# Nanobody replacements against a phosphotransferase IIA component

The target was the lichenan-specific phosphotransferase enzyme IIA component of Holdemania filiformis.

Target sequence: MKMNQRDQKEMLNCSLEIIMHAGNARELCMAAVKKAMSNEMDEANAKLQEARVEFTEAHQSQTKLLTENAQAVSAEKVGIIPDILMVHAQDHFNAAYIDIDFSGLIIGLYQEVNALKEEIKELKTK

Starting nanobody, numbered sequentially along the chain: QVQLVESGGGLVQAEGSLRLSCLVSGDVFSSNIVGWYRQAPGKQREFVARINSLGSTTYADSVRGRFTISKDNSKKTLYLQMGSLQPEDTAVYYCRLLSKSTYWGQGTQVTVSS

In silico complex, binder last:
Amino acid sequence: MKMNQRDQKEMLNCSLEIIMHAGNARELCMAAVKKAMSNEMDEANAKLQEARVEFTEAHQSQTKLLTENAQAVSAEKVGIIPDILMVHAQDHFNAAYIDIDFSGLIIGLYQEVNALKEEIKELKTK
Amino acid sequence: QVQLVESGGGLVQAEGSLRLSCLVSGDVFSSNIVGWYRQAPGKQREFVARINSLGSTTYADSVRGRFTISKDNSKKTLYLQMGSLQPEDTAVYYCRLLSKSTYWGQGTQVTVSS
């Protein structure tokens, strides 16, 4: 079954919004980790929070689409029929979710590594 | 700039308890690893406990099970609850924040009497 043209355009717009915001979130995650590697933890945390803001925007687009699908099904209309672009958008969404969680853990790991490095330096100078 | 101020030290009998506090000035507290170190007379300063920005804690073997580190980000305060204190715990206790630079407090004396 075909979706109507308005719903096809809305799915396209939601897909593009998800790709854009998830992509931005992933870039910010990578930047946050790079800052943590240099022990710039305030900047690392700031970039990770920006990534969370971007992910929230992607999540809002996804939630809008899911809500409209539920409303269409409830009204006995044709719901959302994902195309290849929407599948691609979901891949970006999941990747951004994972990158945010793991970037947080990696930042914590660099805090531990940097603390141990300072302990070793102190032992060598005493 | 960043300042660390310890409090809560003092004289306590063996098996007693103390709670140390460290107030950290500046906006660097919540995103950086913070911890406690101690130095007994004639000894090297040694690690006691640390807590990272995720809340994950690490303890020296000599204090595990007796000491508890925690923090309150809203109060910018690091805590060390010390229980089952022994004379070997006698030391100056230092608060430390590690960011681009290492920041130390002035220390607070803990003396555990027999």
């Amino acid at each position: 079954m075909k979706m109507n043209q308005r719903d096809q355009k809305e799915m396209l717009n939601c897909s593009l919004e998800i790709i854009m915001h998830a992509g931005n979130a992933r870039e910010l995650c990578m930047a946050a980790v790079k800052k943590a590697m240099s022990n710039e933890m305030d900047e690392a945390n700031a970039k990770l929070q920006e990534a969370r803001v971007e992910f929230t925007e992607a999540h809002q687009s996804q939630t809008k689409l899911l809500t409209e699908n539920a409303q269409a099904v409830s009204a006995e209309k044709v719901g959302i029929i994902p195309d290849i672009l929407m599948v691609h958008a979901q891949d970006h969404f999941n990747a951004a979710y994972i990158d945010i969680d793991f970037s947080g853990l990696i930042i914590g790991l660099y805090q531990e590594v940097n603390a141990l490095k300072e302990e070793i330096k102190e032992l060598k100078t005493k | 700039q960043v300042q660390l101020v310890e409090s809560g030290g003092g004289l306590v009998q063996a098996e007693g308890s103390l709670r140390l506090s460290c107030l950290v000035s500046g906006d660097v507290f919540s995103s950086n690893i913070v911890g406690w170190y101690r130095q007994a007379p004639g000894k090297q300063r040694e690690f006691v406990a640390r807590i990272n920005s995720l809340g994950s804690t690490t303890y020296a073997d000599s204090v595990r099970g007796r000491f508890t580190i925690s923090k309150d980000n809203s109060k910018k305060t690091l805590y060390l609850q010390m229980g089952s204190l022994q004379p070997e715990d006698t030391a100056v206790y230092y608060c430390r924040l590690l960011s681009k630079s290492t920041y130390w407090g002035q220390g607070t004396q803990v003396t555990v009497s027999s």

Every structure and outcome described here was predicted by a model, and none was measured in an experiment.

## Round 1: S31->W and N32->M

Predicted affinity following S31->W and N32->M in the binder's CDR1 turned out far lower. Both original residues had hydrogen-bonded to target D42, and S31 also touched target N45 and Q111. The variant could not be placed reliably on the target. Bulky, largely nonpolar side chains probably suited this polar patch poorly, and the starting nanobody remained the working design.

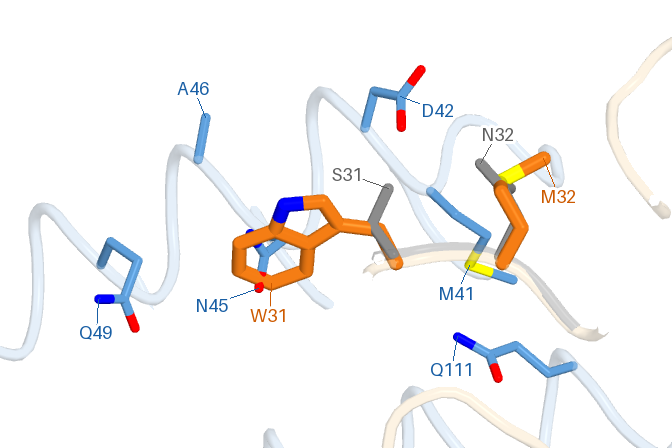
S31->W and N32->M overlaid on the earlier pose, with old side chains gray, new ones orange, and target residues including D42, N45 and Q111 blue. The close-ups each come from a single predicted structure, whose polar contacts are dashed; some don't hold up in repeat predictions, and the text doesn't count them.

## Round 2: N32->Y and I33->T

From what the model said, N32->Y with I33->T in CDR1 likely diminished binding greatly. Binder I33 had rested against target Q111, E112 and A115, and the smaller, polar threonine may have covered them less well. N32's hydrogen bond to target D42 was also at stake, so neither replacement could be singled out. No dependable pose emerged, and both were dropped.

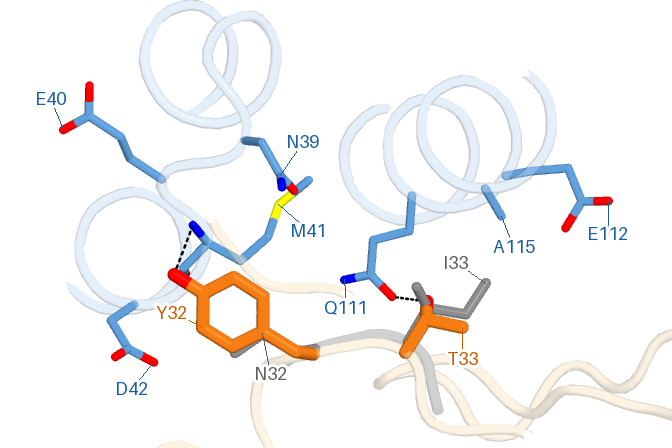
N32->Y and I33->T near target D42, Q111, E112 and A115.

## Round 3: L54->D

The binder was modified through L54->D in CDR2, and its computed affinity fell sharply. Leucine had lain against target L105 and G108, whereas the variant had no trustworthy placement. A carboxylate would presumably shed water there without gaining a polar partner. Leucine stayed.

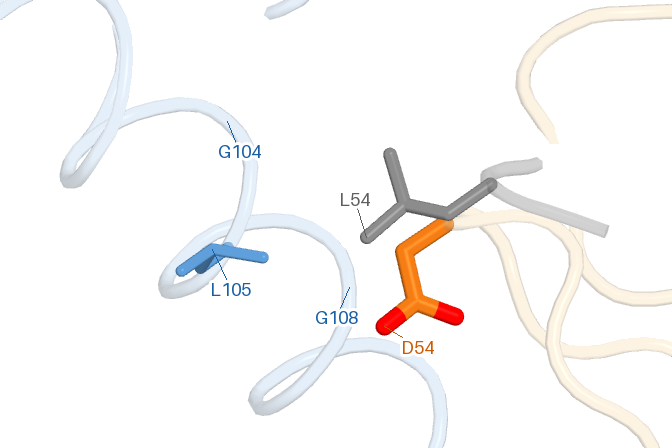
L54->D overlaid on the earlier pose, beside target G104, L105 and G108.

## Round 4: K100->H

After K100->H in CDR3, the expected affinity was lower. Lysine had formed a salt bridge with target E40. Histidine, shorter and mostly neutral, may have given that up without supplying anything in exchange, although its own contacts were uncertain. It was not kept.

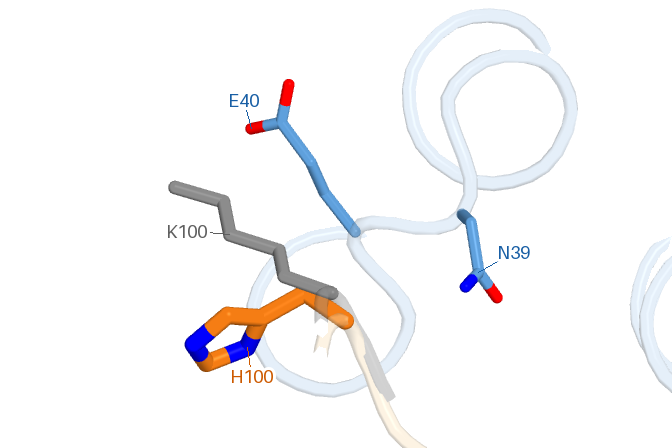
K100->H beside target N39 and E40.

## Round 5: K100->N and T102->G

As for K100->N with T102->G in CDR3, predicted binding suffered badly. The pair removed the charge facing target E40 and a threonine that grazed target E118. Glycine can also loosen a backbone, but without a reliable pose this round alone could not separate the effects. The working design was unchanged.

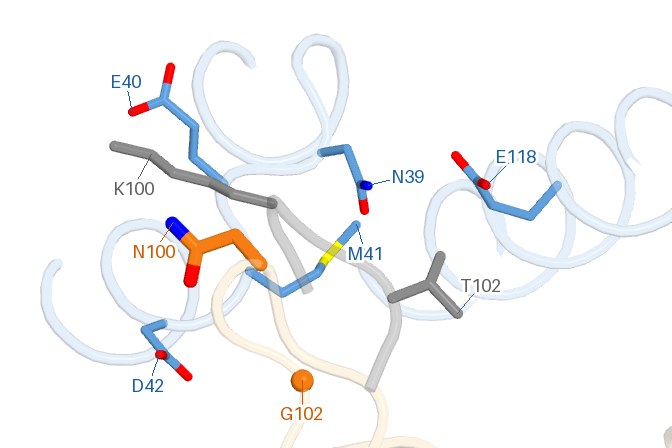
K100->N and T102->G with target E40, M41, D42 and E118.

## Round 6: N52->S

Modelled affinity following N52->S in CDR2 turned out much lower. Asparagine had touched target Q111 and hydrogen-bonded to target E112. Serine is also polar, but was perhaps too short to make that bond. The variant found no convincing pose and was set aside.

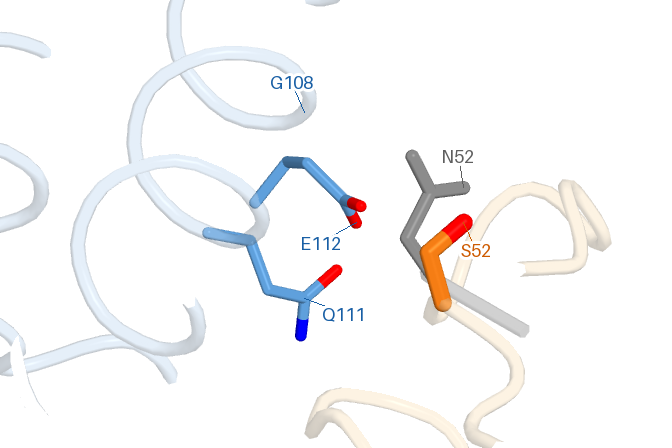
N52->S near target G108, Q111 and E112.

## Round 7: D27->E

According to the model, D27->E in CDR1 likely had little effect on binding. Aspartate had only brushed target D42, and glutamate put its negative charge close to that same acid. Any repulsion seemed to matter little at this peripheral position. The working design kept D27.

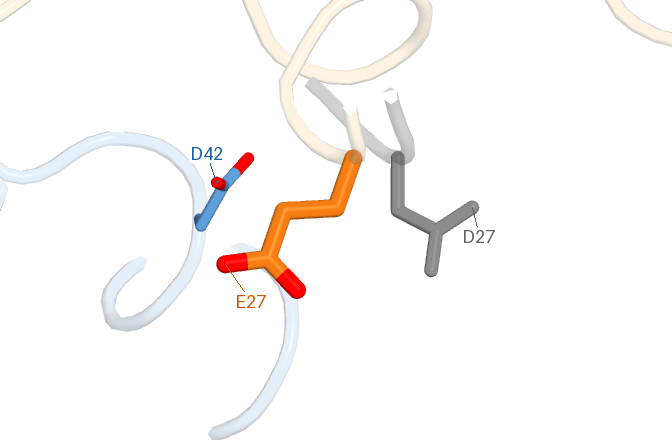
D27->E beside target D42.

## Round 8: I33->V and T102->K

Through I33->V in CDR1 and T102->K in CDR3, the binder's predicted affinity fell. Valine still touched target Q111 but no longer reached E112 or A115. Binder K102 gained a salt bridge to target E118, and binder R96 gained bridges to target E118 and E122.

Meanwhile, binder Y37 lost its hydrogen bond to target E119, and binder L98 left target N114. The new charge pairs apparently did not repay these losses, perhaps because water weakens exposed salt bridges. Neither replacement was retained.

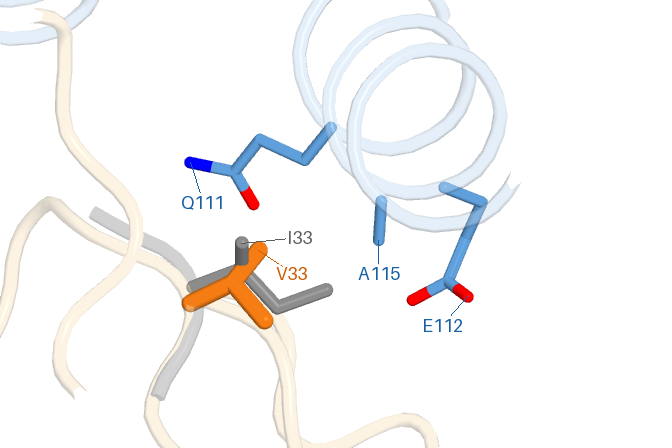
I33->V with target Q111, E112 and A115.

## Round 9: R50->F and K100->L

After R50->F in CDR2 and K100->L in CDR3, computed affinity was far lower. The original residues had formed salt bridges with target E112 and E40, respectively. Their replacements offered these acids neither charge nor side-chain hydrogen bonds, a plausible reason why no reliable pose appeared. Both were discarded.

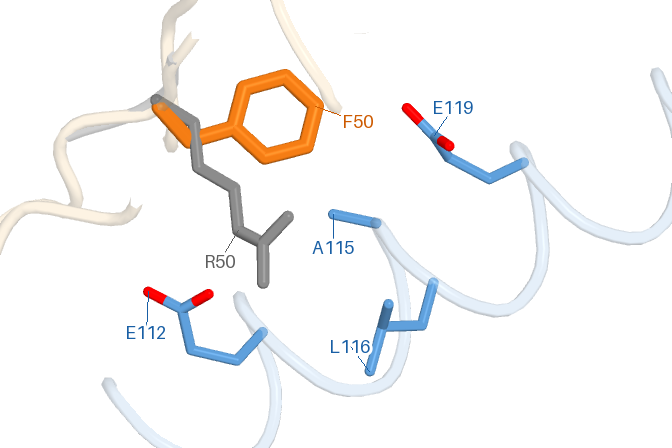
R50->F overlaid on the earlier pose, near target E112, A115, L116 and E119.

## Round 10: S99->G

In the case of S99->G in CDR3, modelled binding suffered. Serine had bonded to target N39 through its backbone, which glycine could also do, so that contact did not explain the result. Extra loop flexibility may have contributed, but the variant's placement was uncertain. Serine remained.

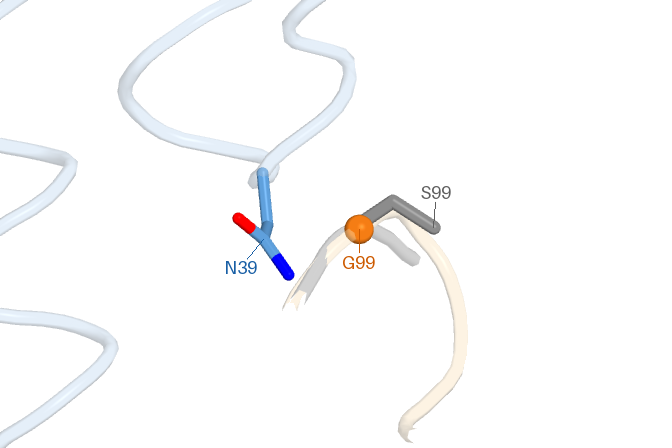
S99->G beside target N39.

## Round 11: S53->G

Expected affinity following S53->G in CDR2 turned out far lower. Serine had hydrogen-bonded to target Q111 through both backbone and side chain. Glycine removed the hydroxyl and may have loosened the loop as well. The model gave no dependable pose, and serine was kept.

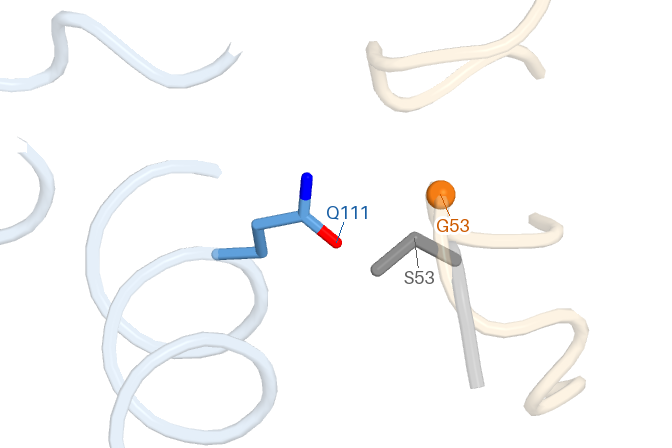
S53->G beside target Q111.

## Round 12: S53->G and L54->F

The model indicated that S53->G with L54->F in CDR2 likely weakened binding severely. Phenylalanine preserved the hydrophobic character that had faced target L105 and G108, yet placement was again unreliable. Since S53->G alone had been very costly, the round said little about the aromatic ring itself. Neither was adopted.

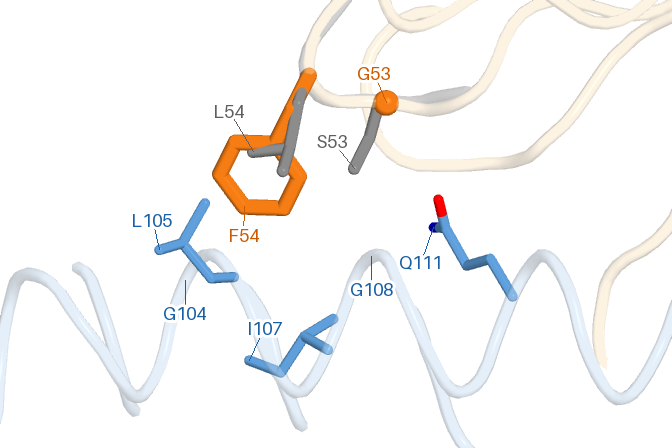
S53->G and L54->F near target L105, G108 and Q111.

## Round 13: T102->R

The binder was altered through T102->R in CDR3, and its predicted affinity dropped steeply. Threonine had made only glancing contact with target E118. Arginine might seem a natural partner for that acid, but no credible pose resulted, and the contacts did not explain the loss. Threonine stayed.

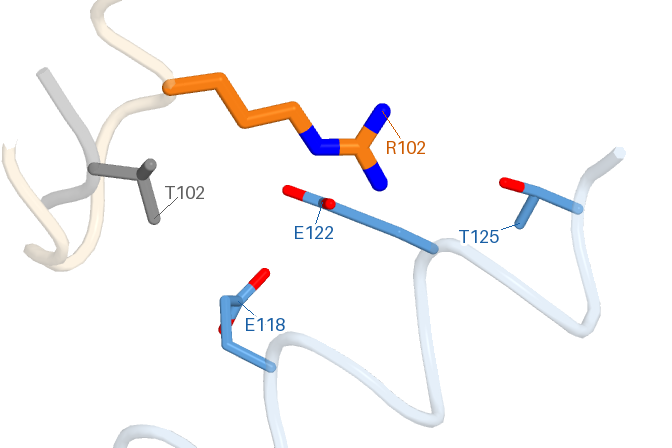
T102->R with target E118, E122 and T125.

## Round 14: S31->D and N32->Q

After S31->D and N32->Q in CDR1, modelled affinity was much lower. Both hydrogen-bond partners of target D42 were changed, and the binding geometry became uncertain. Aspartate could have repelled that acid, while the longer glutamine could have misplaced its amide. The pair was rejected.

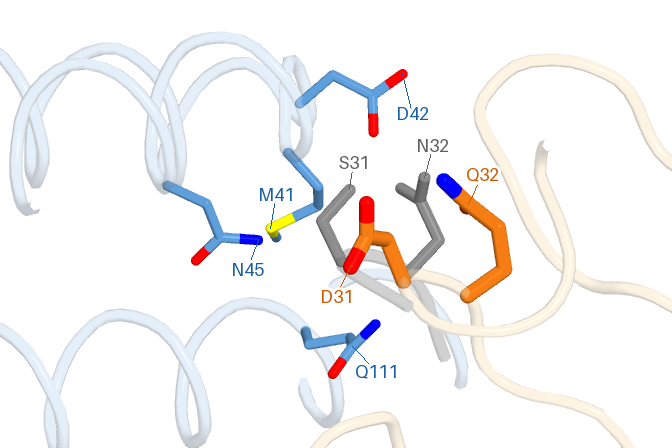
S31->D and N32->Q near target M41, D42, N45 and Q111.

## Round 15: L98->F and S99->P

With L98->F and S99->P in CDR3, predicted binding suffered. Leucine had spanned target N114, A115 and E118, whereas phenylalanine rested only on A115. Proline, which has no backbone NH, merely skimmed target N39 where serine had hydrogen-bonded.

Binder R96 gained a salt bridge to target E122, but binder I33 lost contact with target E112. Poorer fit again seemed to outweigh an added charge pair, and the working design stood.

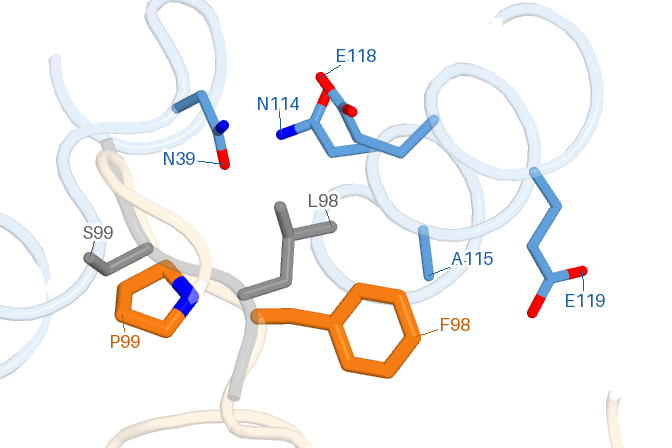
L98->F and S99->P with target N39, N114, A115 and E118.

## Round 16: S56->P and L98->R

Computed affinity following S56->P in CDR2 and L98->R in CDR3 turned out far lower. Serine had scarcely met target E112, while leucine had fitted against the target helix around A115. Proline may have distorted its loop, or arginine may have fitted poorly in leucine's place. No reliable pose settled the question, and both were dropped.

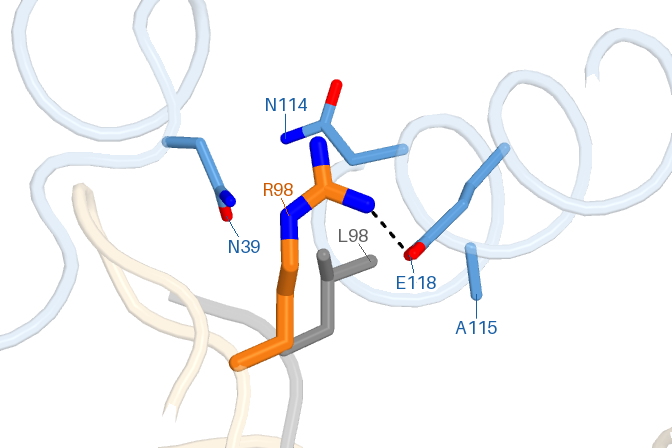
L98->R near target N39, N114, A115 and E118.

## Round 17: K100->N

From what the model said, K100->N alone in CDR3 likely enhanced binding greatly. Asparagine gave up the salt bridge but nestled against target E40 and D42, hydrogen-bonding to the backbone of target M41 and D42. A short amide gripping the main chain plausibly fixed the loop more precisely than a flexible lysine had.

Binder N32 switched its hydrogen bond from target D42 to N45. Binder N52 stopped touching target Q111, and binder S99 lost its bond to target N39. The contrast with round 5 pointed to T102->G as the damaging member of that pair. This variant became the working design.

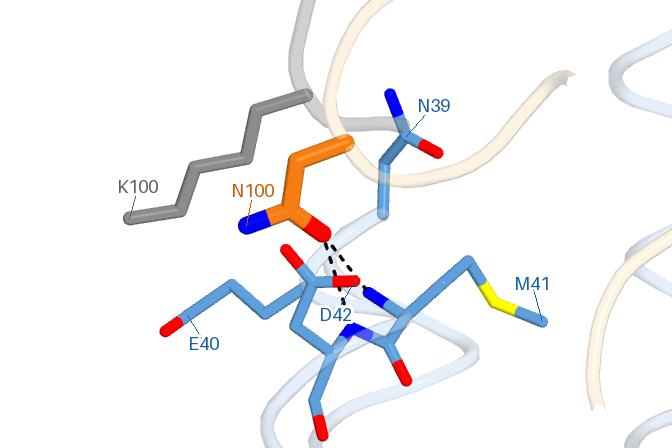
K100->N with target N39, E40, M41 and D42.

## Round 18: N32->Y and S56->T

The new working design was modified through N32->Y in CDR1 and S56->T in CDR2, and its expected affinity fell. Tyrosine traded the hydrogen bond to target N45 for one to D42 and lay against target M41 and D42. Threonine, like serine, hardly touched target E112.

Binder R45 also gained a salt bridge to target E122, and binder R50 pressed against target E112. These apparent gains left the decline unexplained. Neither replacement was carried forward.

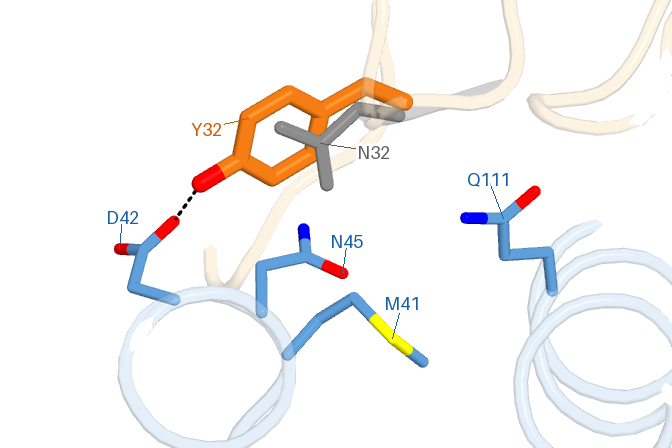
N32->Y near target M41, D42, N45 and Q111.

## Round 19: T58->H and R96->W

After T58->H in CDR2 and R96->W in CDR3, predicted affinity was higher. Tryptophan settled onto target A115 and E118, which arginine had only grazed. Histidine made no lasting contact, where threonine had brushed target E112. The broad indole covering the helix was the more plausible contributor, but no variant isolated it.

In the binder's framework, Y37 traded its hydrogen bond to target E119 for packing against target E122. Binder R45 formed a salt bridge to target E122, and binder Q44 bonded to the backbone of target L123. Binder L98 lost contact with target A115 and E118. Both replacements entered the working design.

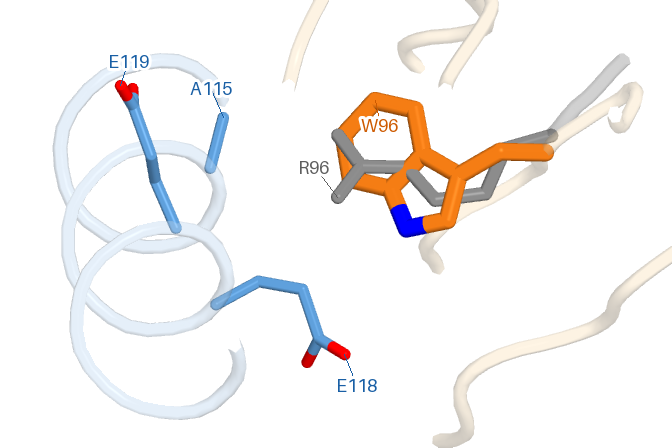
R96->W with target A115, E118 and E119.

## The final design and what the target favored

The best design combined T58->H, R96->W and K100->N. It was predicted to bind far better than the starting nanobody, with moderate confidence in the modelled interface.

Final sequence: QVQLVESGGGLVQAEGSLRLSCLVSGDVFSSNIVGWYRQAPGKQREFVARINSLGSTHYADSVRGRFTISKDNSKKTLYLQMGSLQPEDTAVYYCWLLSNSTYWGQGTQVTVSS

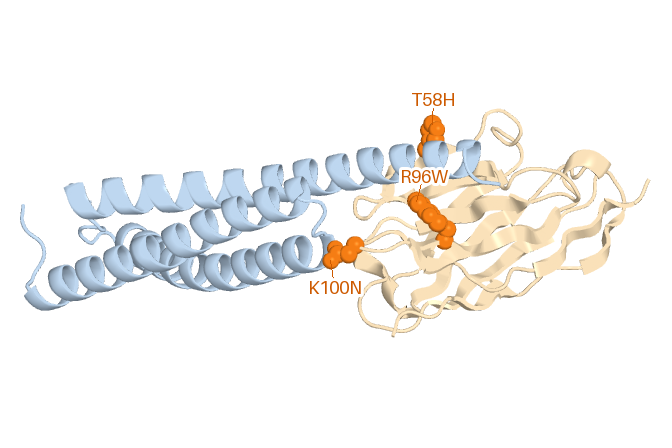
The final complex, with the target pale blue, the binder pale orange, and side chains that differ from the start as orange spheres.

The predictions favored compact polar side chains against the target's E40 to N45 stretch. The clearest case was asparagine at binder position 100, bonding to the target backbone, alongside binder S31 and N32. Around target Q111 and E112, they favored the amide of binder N52 and the hydroxyl of S53, with binder R50 supplying positive charge to target E112 and E119.

Along the same target helix, the preferred design offered hydrophobic cover: binder L54 on target L105, I33 on target Q111 and E112, L98 on target N114, and W96 on target A115 and E118. Binder T102 hydrogen-bonded to target E118. Framework residues Y37, Q44, R45, F47 and W104 extended the binder's contact toward the helix end.

The predictions disfavored an acid at binder position 54, shorter side chains at 52 and 53, glycine at 99, histidine at 100, and glycine or arginine at 102. Replacements at 31 to 33, 50 and 98 also fared poorly, though they were tested only in pairs. Despite the target's many acidic residues, close fit and well-placed hydrogen bonds appeared to count for more than added positive charge.